A minibinder against a Sphingomicrobium histidine phosphatase family protein

The target is a histidine phosphatase family protein from Sphingomicrobium.

Target sequence: MPELYLLRHAKSDWGDHRLADIDRPLSPRGVKAAAQMGAFLQDIAPPDLIWASNAVRVQQTVSGLRKAFPELPAPVTVPSIYGASYAGLLDLVRQARCDRLMLVGHNPGMEELATRLTRGSNGPGRSVMVRKYPTAALAEILFDCQWSELDTGMAELKRFTRPKDL

Starting binder sequence: MTRKERDQARAWVYAFRNGLLGGNLSADEARAKVMAMSDEQLVALLRRMPPHVVSDIVDEDDEDGETELLRRARALYRR

Backbone model:
């Protein structure tokens, strides 16, 4: 059964208002949260493929994960994740050819994708996830169809983990 | 000004710098302008911003409490 890990980038910094949005880095709290989530990933099945937005805060989130868990694969940078709608993210996910994909990106597209894919799931933490998908939160999603067939309501939420849960 | 209020003001200055409110405003000036806006003006502002930027703004402080400004923005963003 394929698994989809949806990770929202960690908390970003707003201190330099002259930066373009794509260039905004993680805050110190975001760096810490990325390390916490990297440590958590050691306790679950690791992704075999990581797709990441080209935003600095996403790249830094993945760097923080890999610093805590060096065996994680190097990210593949996928610029179309930056600012993507749920439909754009779904089209991208349907192209995956792996057992376990981690996609690292942005709301609202990410939270909407997670919500729509798991519509009707009774998995633990879905009500929490639907209410708020905070920075550095990870949704573990699984389904028993091919990646190319994935659509609304076809997946189960296995677990929703936030940094504050750890 | 608390640390949370300064962080929120910085986020709103970012919104100004992206051309949504206009000009080179300090954090205090940006906060004052946003605090003076009607709900209709705030909705119009948020709708002009890229959705992923709005999400980062409205999710700025989740655990340590919520200032009045952030509460207004979150409520209007969800309309």
């Amino acid at each position: 059964m394929p698994e989809l890990y949806l990770l929202r980038h960690a908390k970003s910094d707003w201190g330099d208002h002259r930066l373009a949005d794509i260039d905004r880095p993680l805050s110190p709290r975001g760096v810490k949260a990325a390390a916490q989530m990297g440590a958590f990933l050691q306790d679950i099945a690791p992704p075999d493929l990581i797709w990441a937005s080209n935003a600095v805060r996403v790249q830094q989130t993945v760097s923080g994960l890999r610093k805590a868990f060096p065996e994680l694969p190097a990210p593949v940078t996928v610029p179309s994740i930056y600012g993507a709608s749920y439909a754009g993210l779904l089209d991208l996910v349907r192209q995956a050819r792996c057992d376990r994909l981690m996609l690292v990106g942005h709301n609202p597209g990410m939270e909407e994708l997670a919500t729509r894919l798991t519509r009707g799931s009774n998995g633990p933490g879905r009500s929490v996830m639907v209410r708020k998908y905070p920075t550095a939160a990870l949704a573990e999603i699984l389904f028993d169809c091919q990646w190319s067939e994935l659509d609304t309501g076809m997946a189960e939420l296995k677990r929703f983990t936030r940094p504050k849960d750890l | 000004m608390t640390r949370k209020e300064r962080d929120q003001a910085r986020a709103w200055v970012y919104a100004f710098r992206n051309g949504l409110l206009g000009g080179n405003l300090s954090a205090d000036e940006a906060r004052a302008k946003v605090m003076a806006m009607s709900d209709e003006q705030l909705v119009a502002l948020l709708r002009r911003m890229p959705p992923h930027v709005v999400s980062d703004i409205v999710d700025e402080d989740d655990e340590d409490g919520e200032t009045e400004l952030l509460r207004r923005a979150r409520a209007l963003y969800r309309r």

All structures here are computed models, so every effect on binding is a prediction and not a measurement.

(1) The first design carries p.Asp7Glu in helix 1 of the binder, and the predicted effect is neutral. Asp7 has no stable contact with the target. Glutamate keeps the negative charge and adds one methylene group, enough to graze target Trp14. Elsewhere, binder Tyr14 gains a hydrogen bond to the backbone of target Leu19, and binder Asp59 settles against target Lys132. These additions bring no overall benefit, and the starting sequence remains the best design so far.

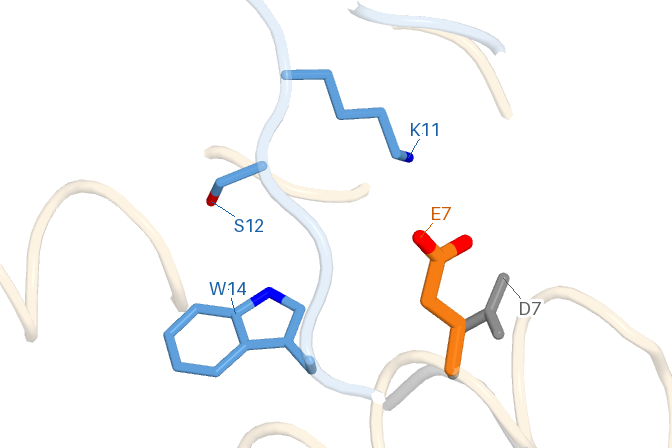
The p.Asp7Glu site with target Lys11, Ser12 and Trp14, showing the old side chain in gray, the new one in orange and target residues in blue. Only one of the repeated predictions is pictured each time, with dashes for its possible hydrogen bonds; only those that persist from model to model count as bonds in the text.

(2) With p.Asp28Glu in helix 2, the predicted effect is positive. Neither aspartate nor glutamate makes steady contact with the target here, so the contacts do not explain the gain. Glutamate generally suits a helix better than aspartate does, and it may help the binder hold its shape, though that is only an inference. Glu28 is carried forward in the new best design so far.

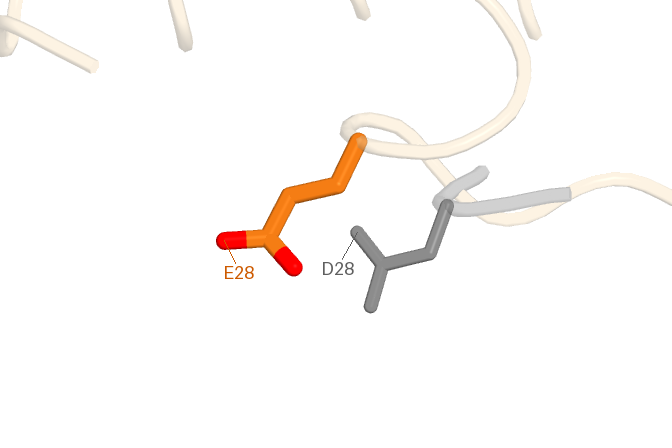
The p.Asp28Glu site, with no target residue near enough to be drawn.

(3) Next comes p.Arg72Ala in helix 5, and its predicted effect is strongly positive. Neither side chain has a lasting contact with the target, but the interface changes elsewhere. Binder Trp12 now packs against target His17, binder Val13 meets target Trp14, and binder Arg10 comes near the similarly charged target Lys11. Binder Arg17 leaves target His17, while binder Asp56 loses its salt bridge to target Arg24 and binder Asp59 stops packing against target Arg8. Replacing a long, charged side chain with small, helix-favoring alanine may let the binder's helices settle into a better fit. This becomes the best design so far, and the following designs build on both Glu28 and Ala72.

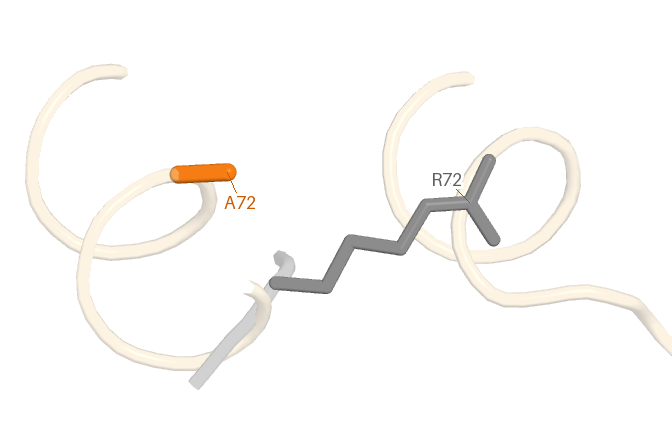
The p.Arg72Ala site, with the old binder laid onto the new pose and no target residue within drawing range.

(4) The predicted effect of p.Asp59Trp, in the loop after helix 4, is neutral. Asp59 forms a salt bridge with target Arg8. Tryptophan cannot pair charges, but it hydrogen bonds to Arg8 through its backbone and rests against target Glu111. Binder Ser55 also gains a backbone hydrogen bond to Arg8, and binder Asp56 recovers its bridge to target Arg24. The new contacts plausibly offset the lost one, and the best design so far keeps Asp59.

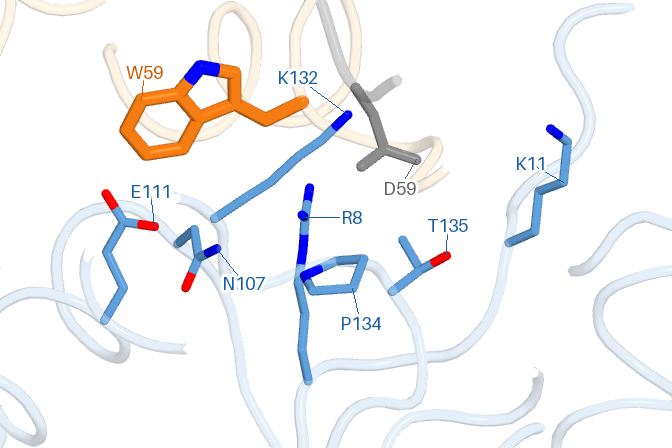
The p.Asp59Trp site among target residues including Arg8, Glu111 and Lys132.

(5) Substituting p.Arg10Ile in helix 1 has a strongly negative predicted effect. Arg10 lies against target Trp14, although this puts its charge near target Lys11. Isoleucine removes that potential repulsion but holds no steady contact of its own. Binder Tyr14 also loses its packing on target Asp21, and binder Arg17 shifts from target Ala20 toward His17. The bridge from binder Asp56 to target Arg24 returns without rescuing the design. Arginine's long, flexible, charged side chain may fit beside the indole ring in a way that a short, branched one cannot, and Arg10 stays.

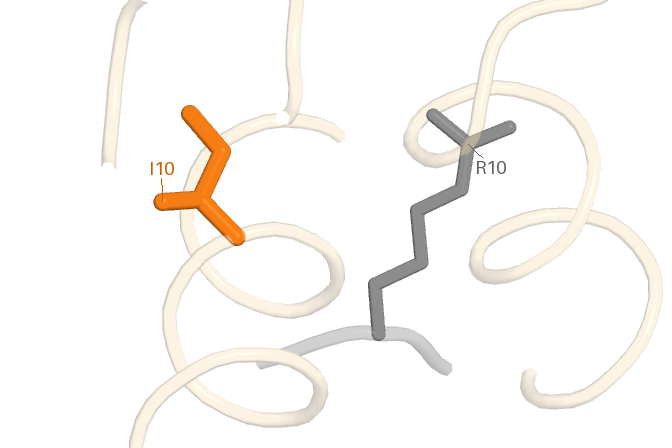
The p.Arg10Ile site, with the old binder superimposed on the new pose and no target residue close enough to show.

(6) For the loop substitution p.Asp61His, the predicted effect is neutral. Asp61 makes a salt bridge with target Lys11, whereas the mostly uncharged histidine only brushes that lysine. Ion pairs on flexible loops compete with water and often add little net stability, which may be why this one can be spared. The best design so far is unchanged.

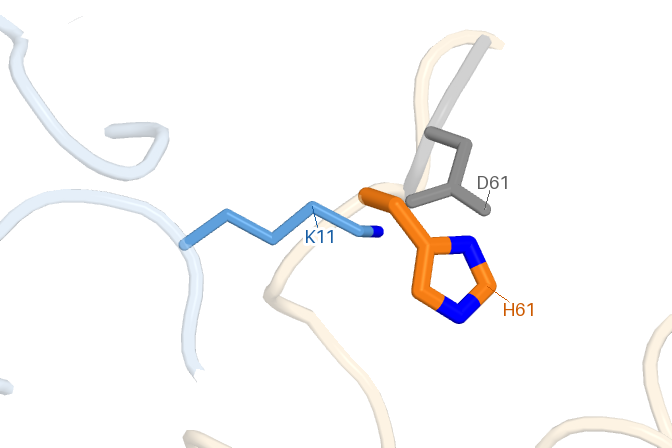
The p.Asp61His site beside target Lys11.

(7) This design introduces p.Asp59Glu, with a neutral predicted effect. Although the charge is conserved, the salt bridge to target Arg8 disappears. The longer side chain instead lies against target Thr135 and hydrogen bonds to its backbone. Both tryptophan and glutamate have now given up the bridge at no evident cost, suggesting that this loop position can use several partners. Asp59 is retained.

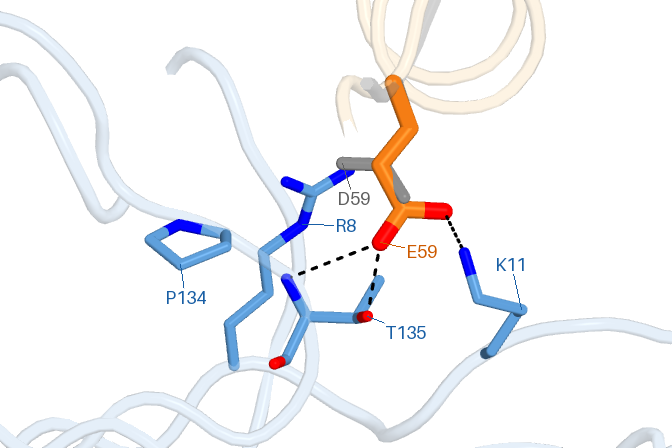
The p.Asp59Glu site with target Arg8, Lys11, Pro134 and Thr135.

(8) Back in helix 1, p.Arg17Tyr gives a strongly negative predicted effect. In the best design so far, Arg17 runs along the target loop residues Arg18, Leu19 and Ala20 and hydrogen bonds to the backbone of Arg18. With tyrosine, the model cannot place the binder reliably, so there are no new contacts to interpret. A stiff aromatic ring probably cannot follow the loop and offer a hydrogen bond in the same geometry. The substitution is dropped.

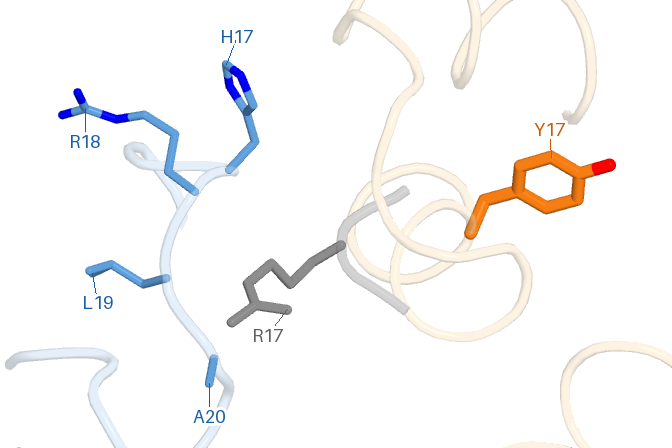
The p.Arg17Tyr variant laid onto the earlier design's pose, with target His17, Arg18, Leu19 and Ala20.

(9) The substitution p.Asp56Gln falls in helix 4, and the predicted effect is large and negative. Asp56 forms salt bridges with target Arg8 and Arg57, hydrogen bonds to target His9 and packs against target Trp14. The two arginines presumably outweigh the nearby negative charge of target Asp21. Glutamine can still hydrogen bond, but it is longer and uncharged, and no dependable binding pose emerges. This basic pocket appears to need a compact anion, although the substitution does not separate charge from size. Asp56 is kept.

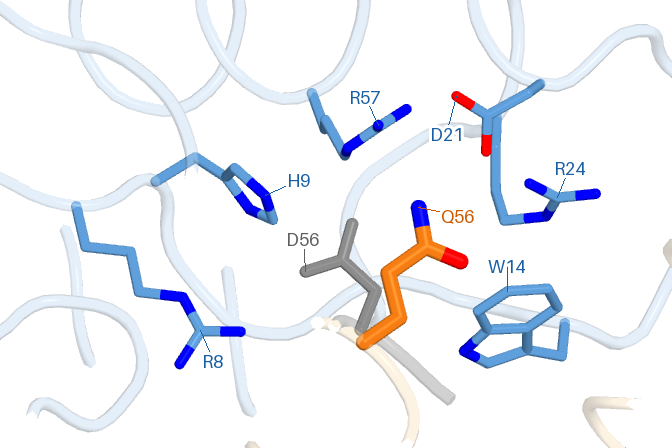
The p.Asp56Gln variant placed on the earlier design's pose, with target Arg8, His9, Trp14, Asp21, Arg24 and Arg57.

(10) A neutral predicted effect follows from p.Glu60Gly in the loop. Glu60 forms a salt bridge with target Lys132. Glycine has no side chain to offer, yet its backbone hydrogen bonds to the same lysine. Binder Asp56 also loses its packing against target Trp14. Neither the Glu60 side chain nor that packing seems essential, and the best design so far stands.

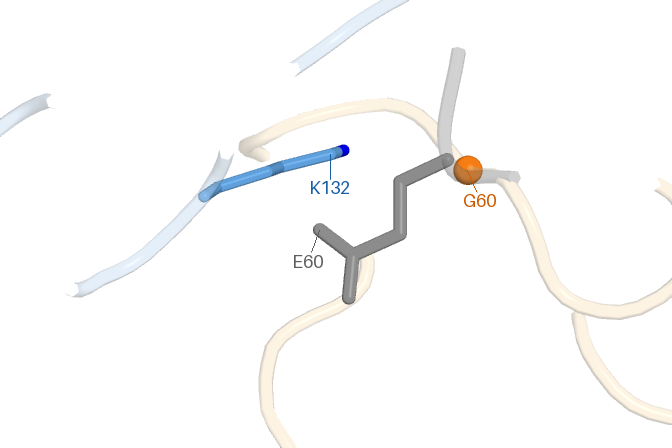
The p.Glu60Gly site next to target Lys132.

(11) With p.Arg17Met, the predicted effect is strongly negative. Methionine is flexible and unbranched, so in principle it could follow target Arg18, Leu19 and Ala20 as arginine does. However, its side chain cannot donate a hydrogen bond to the Arg18 backbone, and the binder's placement again becomes uncertain. Taken with the tyrosine result, this suggests that the position depends on arginine's reach and charged, hydrogen-bonding tip together. Arg17 remains.

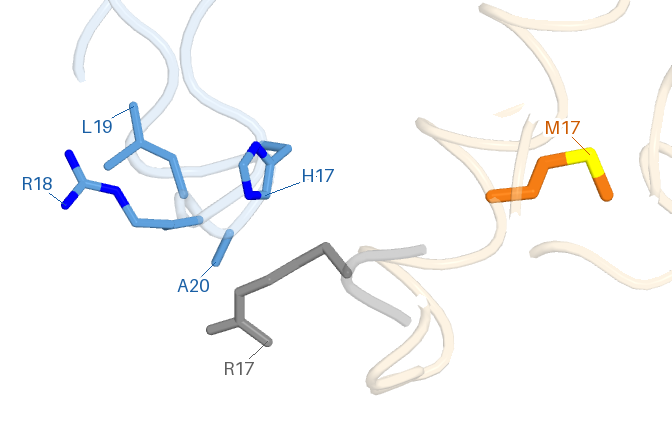
The p.Arg17Met variant overlaid on the earlier design's pose, alongside target His17 through Ala20.

(12) In helix 4, p.Ile57Met has a negative predicted effect. Both side chains pack against target Trp14, but with methionine present, binder Val13 loses its own contact with that ring. New salt bridges from binder Asp56 to target Arg24 and from binder Asp62 to target Lys164 do not make up the difference. The more rigid, branched isoleucine may better organize the hydrophobic surface around Trp14, and it stays in the best design so far.

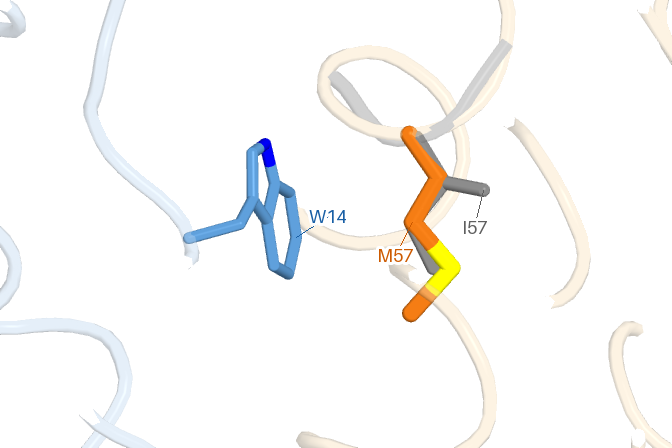
The p.Ile57Met site against target Trp14.

(13) The predicted effect is neutral for p.Glu63Tyr, another loop substitution. Glu63 has no persistent target contact in the best design so far, while Tyr63 hydrogen bonds to target Lys132 through its backbone. Binder Asp61 gains packing on target Pro134 and a hydrogen bond to target Thr135. Against this, binder Glu60 approaches the like charge of target Glu111, and binder Asp56 no longer packs on target Trp14. The loop seems to trade one set of contacts for another, and Tyr63 is not adopted.

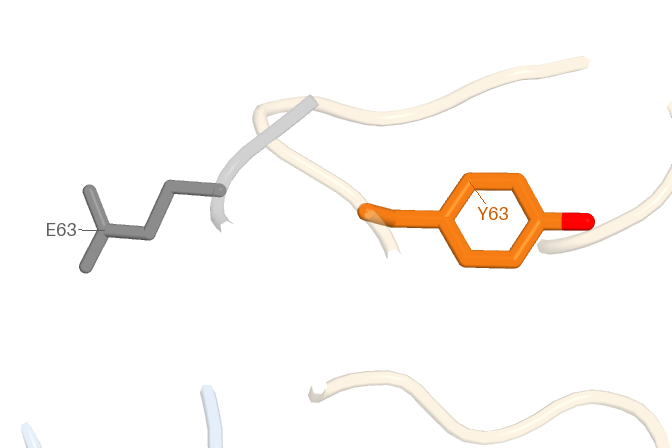
The p.Glu63Tyr site, with the old binder laid onto the new pose and no target residue near enough to appear.

(14) Helix 1 next receives p.Arg10Phe, for which the predicted effect is strongly negative. Phenylalanine packs against target Trp14, as arginine does, and removes the positive charge near target Lys11. Binder Asp56 even regains its bridge to target Arg24, so the contacts alone do not account for the loss. Since isoleucine and phenylalanine both fare badly, simply touching Trp14 cannot be the whole requirement. Arginine's charge may matter, perhaps through a cation–π interaction with the indole or through a role within the binder. Arg10 is retained.

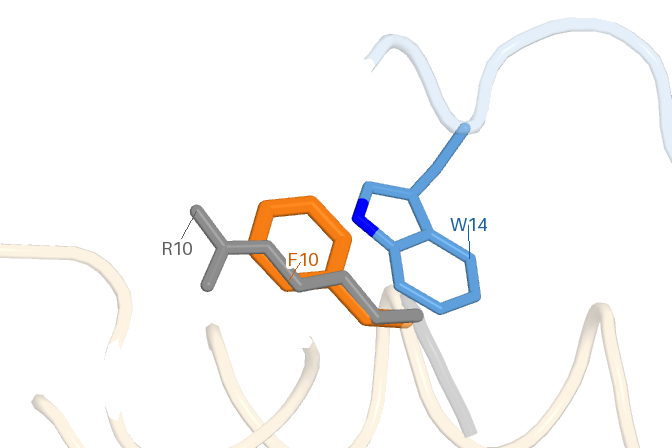
The p.Arg10Phe site beside target Trp14.

(15) For p.Asp56Phe, the predicted effect is large and negative. A bulky, nonpolar ring replaces the carboxylate that engages target Arg8, Arg57 and His9, and the model finds no trustworthy arrangement of the complex. Phenylalanine can supply neither the salt bridges nor the side-chain hydrogen bond, and it may also crowd the pocket. Like glutamine, it points to a need for a small acidic residue, so Asp56 stays.

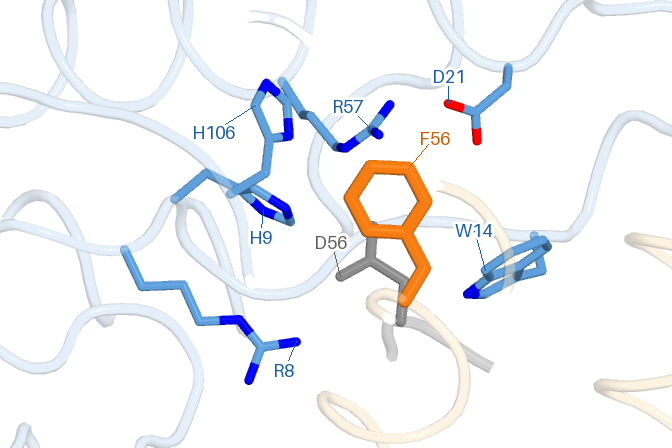
The p.Asp56Phe variant set on the earlier design's pose, with target Arg8, His9, Trp14, Asp21, Arg57 and His106.

(16) Shortening a loop side chain with p.Glu60Asp gives a neutral predicted effect. The salt bridge to target Lys132 is replaced by a hydrogen bond from the binder's backbone, just as with glycine. Binder Asp59 gains packing on target Arg8, while binder Asp56 loses its packing on target Trp14. Position 60 again looks tolerant, and the best design so far keeps its glutamate.

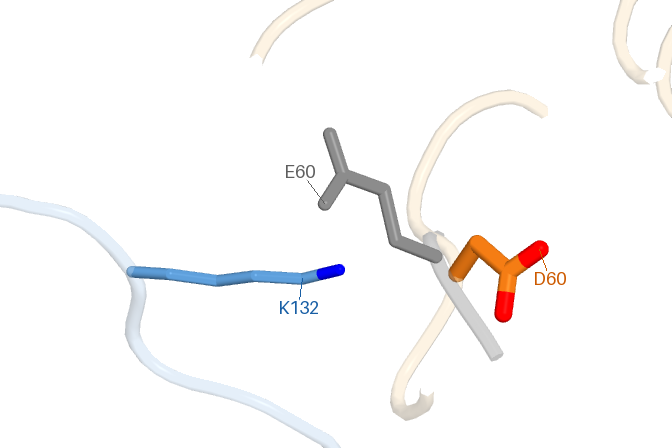
The p.Glu60Asp site near target Lys132.

(17) The substitution p.Trp12Leu in helix 1 has a strongly negative predicted effect. Trp12 packs against target His17, but the smaller leucine makes no steady contact, and the binder shifts on the target. Binder Phe16 also loses His17, binder Val13 loses target Trp14, and binder Arg10 moves away from target Lys11. Binder Glu60 picks up a salt bridge to Lys11 and binder Asp59 packs on target Arg8, but these do not compensate. The broad indole probably helps seat helix 1 as a whole, and Trp12 is kept.

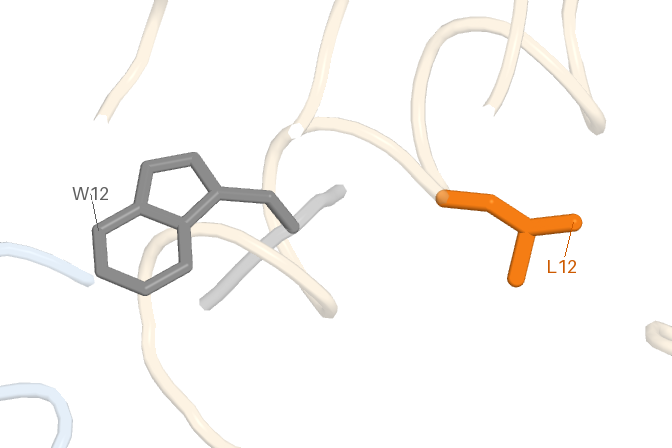
The p.Trp12Leu site, with the old binder superimposed on the new pose and no target residue in drawing range.

The best design overall is design 3, which combines p.Asp28Glu and p.Arg72Ala. Its predicted binding is far better than that of the starting sequence, and its interface is modeled with confidence.

Final binder sequence: MTRKERDQARAWVYAFRNGLLGGNLSAEEARAKVMAMSDEQLVALLRRMPPHVVSDIVDEDDEDGETELLRAARALYRR

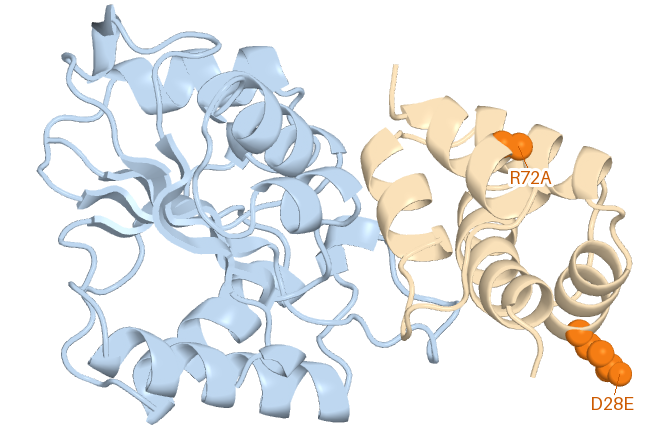
The whole final complex, with the target in pale blue, the binder in pale orange and the side chains that differ from the start as orange spheres.

The predictions favor a binder that grips this target through helices 1 and 4. In helix 4, they call for aspartate at position 56 to meet target Arg8, Arg57 and His9, and prefer isoleucine to methionine at 57, against target Trp14. In helix 1, they favor arginine at 10 beside Trp14, a large aromatic side chain at 12 against target His17, and arginine at 17 along the target loop from Arg18 to Ala20. Other modeled contacts, including binder His52 with target Asp21 and Tyr82 and binder Arg78 with target Glu111, are untested by substitution.

The binder's loop positions 59, 60, 61 and 63 accept the replacements tried without predicted gain or loss. Both improvements instead come from positions with no steady target contact, glutamate at 28 and alanine at 72, so the supporting helices deserve attention too. The predictions argue against removing the charge at 56, exchanging either helix 1 arginine at 10 or 17 for a hydrophobic or aromatic residue, shrinking Trp12, or accepting extra peripheral salt bridges at the expense of packing around target Trp14 and His17.